# Tuning a nanobody against a DUF2384 domain

The target is a DUF2384 domain-containing protein from a Solirubrobacterales bacterium.

Target sequence: MTLTEVGQSETTFAGRLAAAALGSGVGLVDLERLLPVSERTLRRWLDGETNPRPRDRERALEVIVVLEELARVFKPEGAAIWLFAPNPAFDFAKPADLLTEGRYLEVIGAIEAMGEGVFV

Starting nanobody, numbered sequentially rather than by an antibody scheme: QVQLVESGGGLVQAGASLRLSCAASGSGLNSILGAMGWYRQAPGKQRELVAAIVGGIGYTNYADSVKGRFTISRDRAKNMVYLQMNSLKPEDTAVYYCNFKELRDGSLRESWGQGTQVTVSS

Predicted starting complex, target first:
Amino acid sequence: MTLTEVGQSETTFAGRLAAAALGSGVGLVDLERLLPVSERTLRRWLDGETNPRPRDRERALEVIVVLEELARVFKPEGAAIWLFAPNPAFDFAKPADLLTEGRYLEVIGAIEAMGEGVFV
Amino acid sequence: QVQLVESGGGLVQAGASLRLSCAASGSGLNSILGAMGWYRQAPGKQRELVAAIVGGIGYTNYADSVKGRFTISRDRAKNMVYLQMNSLKPEDTAVYYCNFKELRDGSLRESWGQGTQVTVSS
């Protein structure tokens, strides 16, 4: 293979993060608000230049799962709006605030409930 | 804006191979939050993802139904994306579309090719 590249496996952290961002429409600016890392660090993860530390990796994987679930329920324009808007189901807290508090299972549960027969 | 032109479709017997090509022009083709790939649509069915190359480094994603049989690749110098389809089955019969996506400033940009017919007879 001298000039034509066969693609890399999707199973890498960087590949999954890129796919989740594309699928949900949640880009670097919004990811920086959801994760305690800078946009520069996110770019380095996506480029494969650095691997996240274990705690950052665990946190990012939780966010990735949320983005994957949002992509099943929302068109790309809607996921960021939902994440950053006060939500009555959370006493008007933002879903993004719950994620920064580590309460990702509550956020996942809400998204799954929306997908099970309620389209808003 | 990205423009996409597919070629390489045709009629083949089950078990045969085909190679689809997609010629791309425009900017943003190798973005870290971008993808190029192939979708297909059979009559009466929804368009489905077949394979994609994601990001500037080129991470691949395949539909389960084609894993091990299809291979996506690209030539960055020529702005070409290829789909090598081996061990074709009648169920692979569809119009195959090349697709480009880029997420920039929170906005998803998308382009589609015109489609190329692949027909696999038993």

All structures and binding outcomes here are predictions, with no measurements behind them.

## Round 1

With Y59R/L103H, predicted affinity falls sharply. In the starting design, which is the incumbent, Y59 in CDR2 rests against target Q8, T12, A14 and G15, while L103 in CDR3 covers target A21, L22 and G25 to G27. The variant has no reliable pose. Charged or polar replacements may suit these largely uncharged patches poorly, but their effects cannot be separated.

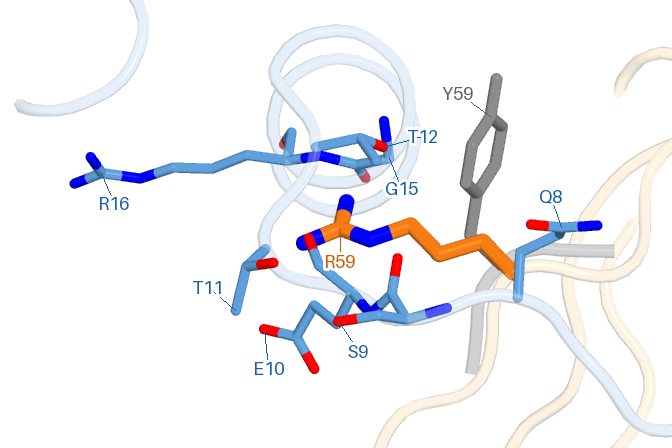
Y59R is overlaid on the earlier pose near target Q8, T12, G15 and R16, with the old side chain gray, the new one orange and target residues blue. Dashes in these pictures mark polar contacts in a single prediction; some don't hold up in repeat predictions, and the text doesn't count them.

## Round 2

G34P/Y59D/G106L is predicted to bind far worse. The nanobody's G34 in CDR1 and G106 in CDR3 only graze target L22 and G25, respectively, and no dependable pose emerges after the changes. Replacing glycines restricts the loops, while aspartate trades the broad ring at 59 for a short, charged group. Either could contribute.

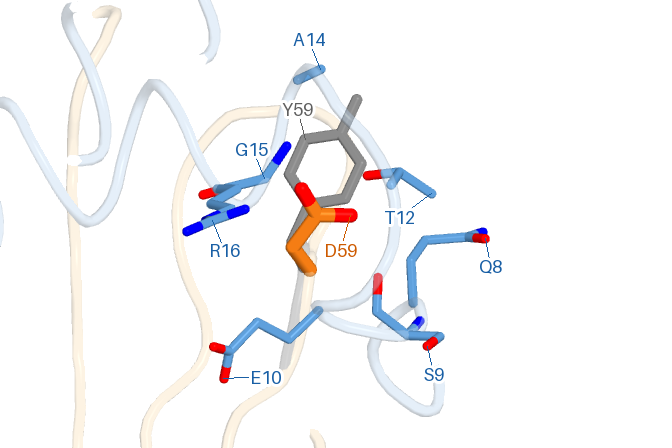
Y59D is laid onto the earlier pose beside target Q8, E10, T12 and G15.

## Round 3

A35Y/T60R/N61R scores far below the incumbent. The nanobody's T60 hydrogen-bonds to the backbone of target Q8 and E10, N61 lies against target E10, and A35 brushes target L22. Arginines might seem natural partners for a glutamate, yet the model finds no convincing complex. Their bulk may disturb the backbone pairing, or tyrosine may crowd position 35.

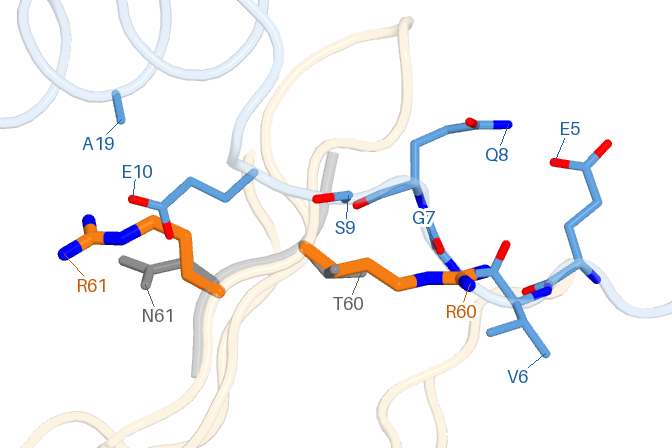
T60R and N61R are superimposed on the earlier pose near target G7, Q8 and E10.

## Round 4

L33I/T60R/K101R/G106Y is computed to be unfavorable, and the pose shifts. In CDR1, L33 sits among target A18, A21, L28 and L46; isoleucine gives up A18 but adds L22 and G27. The nanobody's Y106 reaches target D30, while R101, like the lysine before it, only skims target L22.

R60 keeps none of the threonine's contacts, and the nanobody's L103 leaves target A21. The lost hydrogen bonds at 60 plausibly outweigh the new packing.

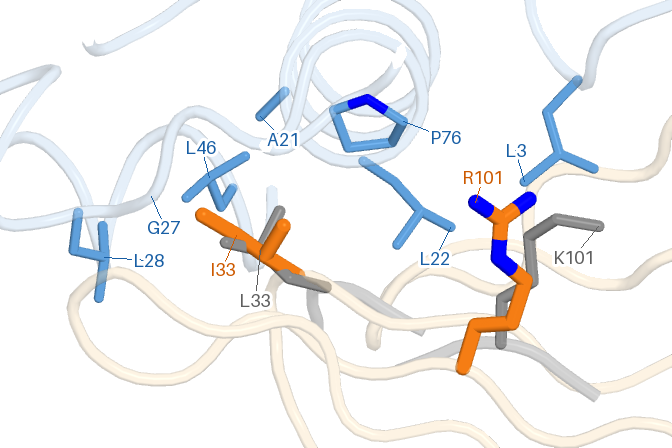
L33I and K101R are shown with target A21, L22, L28 and L46.

## Round 5

Predicted affinity falls with L33Y/I57N/Y59H, and the nanobody docks differently. Y33 leaves the leucine's hydrophobic site and merely grazes target L105. In CDR2, I57 lay against target D47, but N57 hydrogen-bonds to target E106, which H59 also touches. Tyrosine may be too large for the original site at 33, though the change of pose cannot be pinned on it alone.

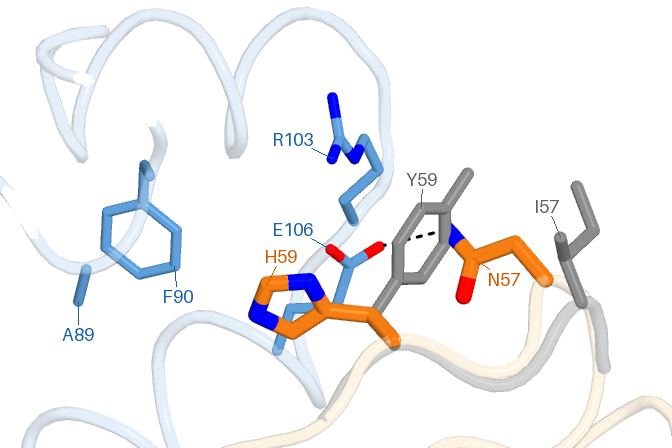
Y59H and I57N appear near target A89, F90, R103 and E106, with the old binder laid onto the new pose.

## Round 6

G34P/I57V/T60E/L103I is predicted to be highly damaging, and no trustworthy pose remains. The changes at 57 and 103 are conservative, though they alter side chains touching target D47 and the A21 to G27 patch. Likelier culprits are proline, which constrains CDR1, and glutamate, which replaces the hydrogen-bonding threonine with a negative charge near target E10.

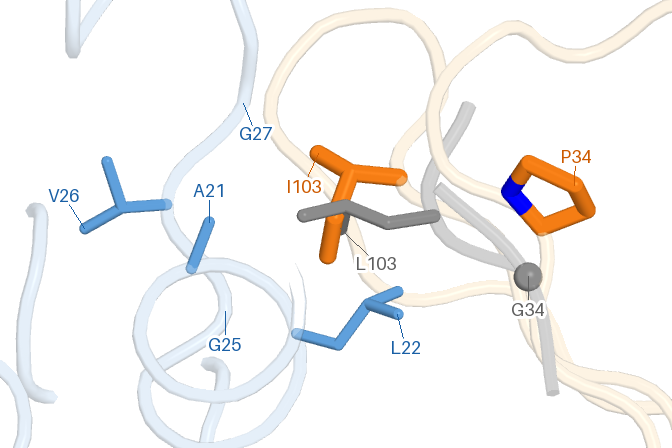
L103I and G34P are drawn with target A21, L22 and G25 to G27.

## Round 7

I57D/Y59F/L103V is predicted to bind worse, in a shifted pose. D57 leaves target D47 to hydrogen-bond with target T12 and pack against A14. F59, lacking the tyrosine hydroxyl, keeps target G15 and gains T11 but loses Q8, T12 and A14. V103 retains the leucine's patch except for target A21. The new hydrogen bond apparently does not compensate for the other differences.

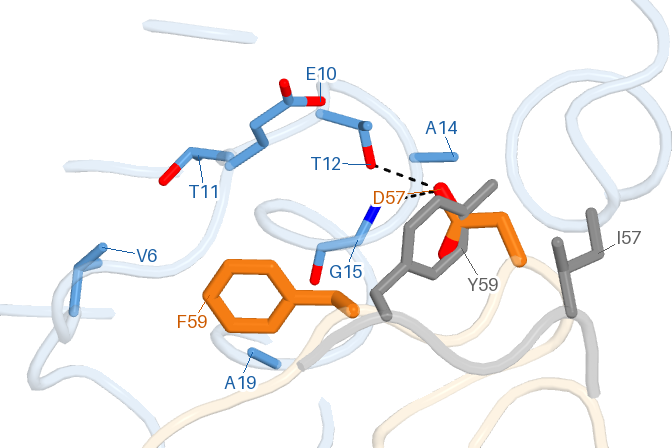
Y59F and I57D are shown beside target T11, T12, A14 and G15.

## Round 8

T60H/N61K scores far below the incumbent and cannot be placed with confidence. Only the nanobody's contacts with the target's G7 to E10 loop are directly changed, suggesting that this stretch of CDR2 is sensitive. Threonine favors an extended backbone and supplies a hydroxyl close to the chain, a geometry histidine cannot reproduce. Lysine may share the blame.

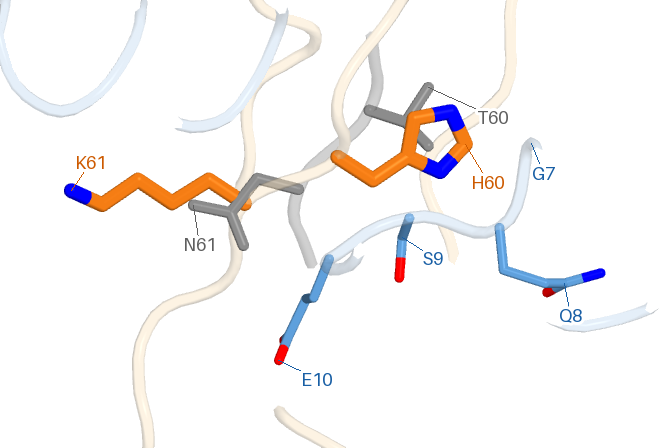
T60H and N61K are pictured with target G7, Q8, S9 and E10.

## Round 9

Predicted affinity drops steeply for L33I/G34S/Y59R/L103F. The incumbent's L33, Y59 and L103 provide much of its packing, across target A18 to L28 and Q8 to G15, whereas G34 contributes little. Reshaping them together leaves no credible pose. Arginine at 59 again accompanies a large loss, perhaps because target R16 is nearby, but it is not tested alone.

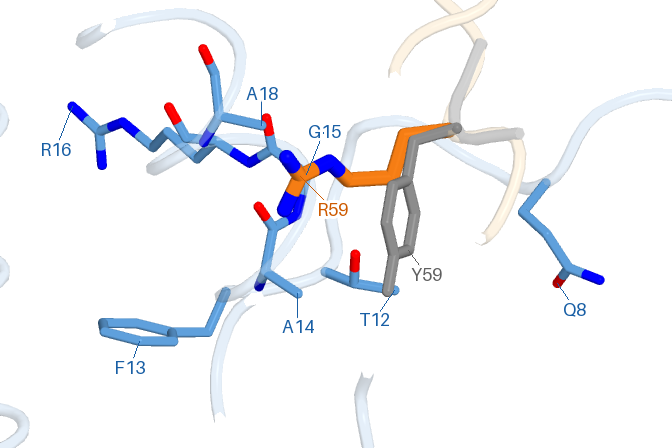
Y59R is overlaid on the earlier pose near target T12, A14, G15 and R16.

## Round 10

L33F/Y59I/T60L is computed to be strongly unfavorable, with no reliable pose. Phenylalanine may overfill the site by target L28 and L46, isoleucine offers less surface to target Q8 through G15, and leucine lacks the hydroxyl that bonds to the backbone of target Q8. Greater hydrophobicity is evidently not enough.

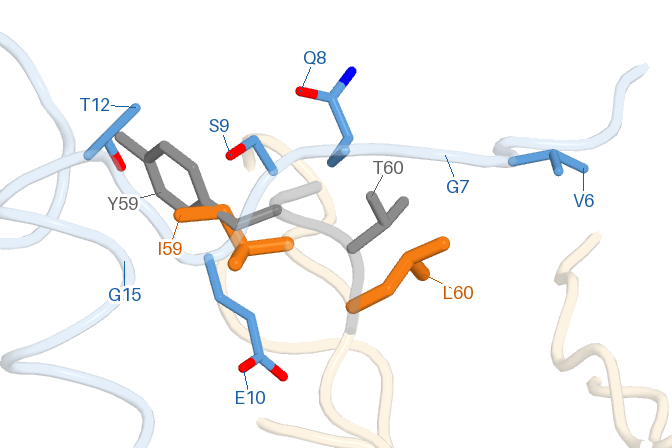
Y59I and T60L are shown with target G7, Q8, E10, T12 and G15.

## Round 11

With Y59Q/L103A/D105T, predicted affinity rises, and the variant becomes the incumbent. The pose shifts. Where tyrosine only packed, Q59 hydrogen-bonds to both the side chain and backbone of target T12, while lying against target T11 and G15.

In CDR3, A103 keeps only target L22, and T105 touches target V29, whereas the aspartate had no steady partner. The nanobody's G106 backbone now bonds to target D30, and its S107 backbone to that of target G25. The smaller alanine may let the loop settle into these bonds, although no single change can take the credit.

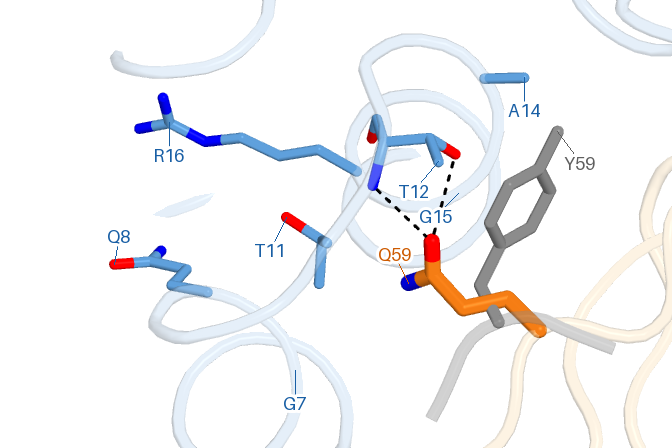
Y59Q is shown beside target T11, T12, A14 and G15.

## Round 12

A35L/Q59N/N61W/G106T is predicted to bind far worse than the new incumbent, and no clear pose is found. Asparagine is shorter than glutamine and may fail to reach target T12. Threonine could distort the backbone through which G106 bonds to target D30. Leucine and tryptophan add bulk where A35 grazes target L3 and L22 and where N61 now meets target V6 and G7.

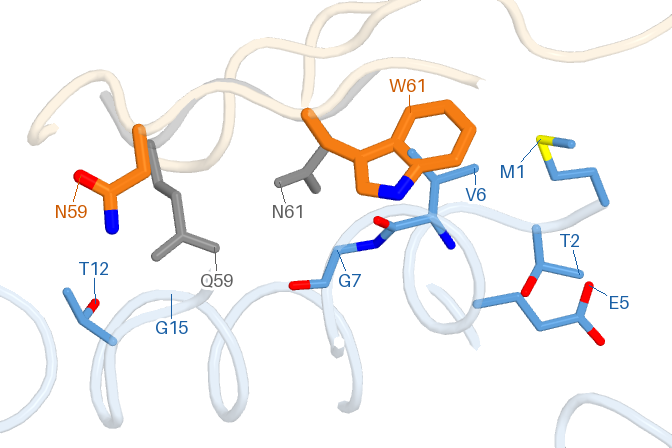
Q59N and N61W are laid onto the earlier pose near target V6, G7, T12 and G15.

## Round 13

G34Y/V54I/G56N/I57E is predicted to be advantageous, and all four changes carry forward. In CDR2, N56 hydrogen-bonds to target D47, where glycine had no steady contact. E57 keeps the isoleucine's packing on target A14 and D47, extends it to T12 and G48, and hydrogen-bonds to T12.

I54 touches target A18 but loses the valine's contact with A19, and Y34, like glycine, just brushes target L22. The nanobody's I32 and T105 lose target D47 and V29, respectively. The added hydrogen bonds are the likeliest source of the gain.

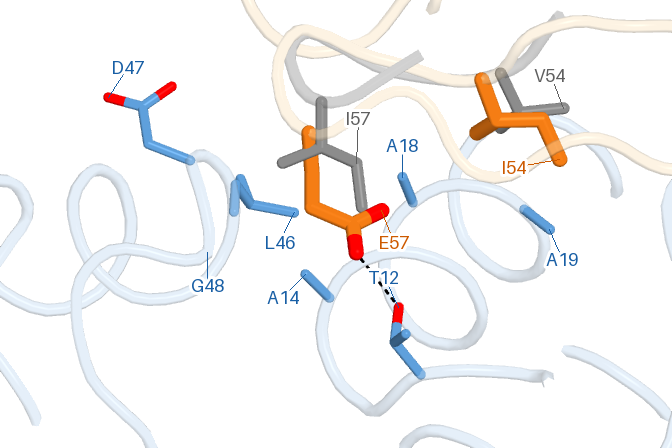
I57E and V54I are drawn with target T12, A14, A18, A19 and D47.

## Round 14

A35S/R109Y scores above the incumbent and replaces it. S35 still grazes target L22 but no longer L3, and neither arginine nor tyrosine at CDR3 position 109 has a steady target contact. Elsewhere, the nanobody's R104 gains a backbone hydrogen bond with target G27, while its E57 loses target D47 and G48. The changed residues' own contacts do not explain the gain; an indirect adjustment of CDR3 is possible.

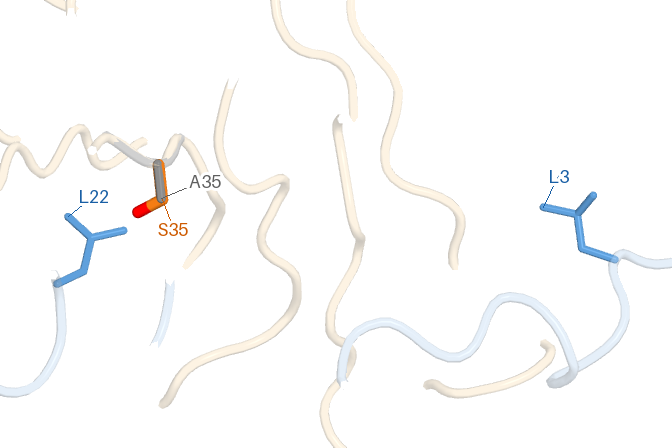
A35S is shown with target L3 and L22.

## Round 15

Predicted affinity falls heavily with E102D/G106K/L108Q. K106 forms a salt bridge with target D30 in place of the glycine's backbone bond, but sits close to the like-charged target R33. Q108 exchanges the leucine's packing on target L22 and P76 for contact with G25 and a hydrogen bond to the V26 backbone. D102 loses the glutamate's faint touch on target L22.

The nanobody's A103 gains a backbone bond with target L28, and its L33 reaches target L22. However, A103 loses target L22, R104 its bond to target G27, and E57 its packing on target T12. Repulsion and lost packing probably outweigh the new polar contacts.

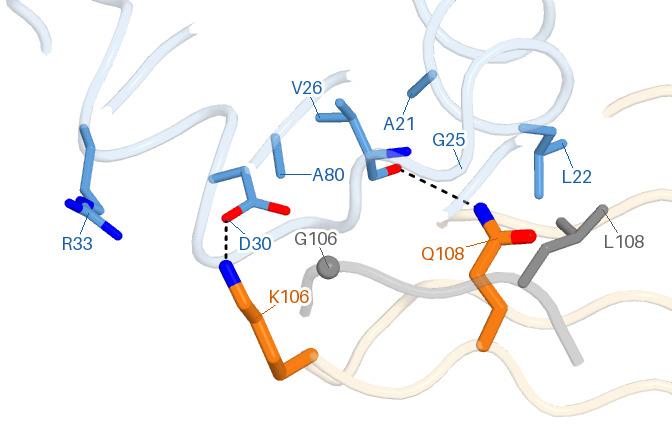
L108Q and G106K appear with target L22, G25, V26, D30 and R33.

## What the predictions favor

The best design is that of round 14, carrying G34Y/A35S/V54I/G56N/I57E/Y59Q/L103A/D105T/R109Y. It is predicted to bind far better than the start, with a confidently modelled interface.

Final sequence: QVQLVESGGGLVQAGASLRLSCAASGSGLNSILYSMGWYRQAPGKQRELVAAIIGNEGQTNYADSVKGRFTISRDRAKNMVYLQMNSLKPEDTAVYYCNFKEARTGSLYESWGQGTQVTVSS

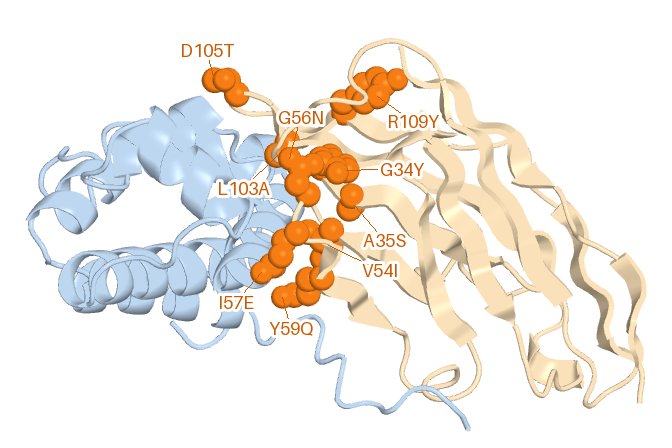
The final complex shows the target in pale blue, the binder in pale orange and side chains that differ from the start as orange spheres.

The predictions favor aliphatic side chains at the center: nanobody I32 against target R43 and L46, L33 among target A18, A21, G27, L28 and L46, and I54 on target A18 and A19. Beside these, CDR2 suits polar groups with enough reach, with E57 and Q59 bonding to target T12 and N56 to target D47. T60 stays, its backbone now bonding to target S9.

In CDR3, the models favor a small A103 on target L22, a hydrophobic L108 on target L22 and P76, and backbone bonds from R104, G106 and S107 to target G27, D30 and G25, respectively.

Every variant replacing the nanobody's L33, T60, N61 or G106 is predicted to bind worse, as are those with proline at 34, bulk at 35 or charge at 59. These changes always come in combination, so each warning is an inference. Adding positive charges to meet target E10 or D30 brings no predicted benefit in the combinations tried, and the models favor preserving the hydrophobic center and the backbone hydrogen bonds around it.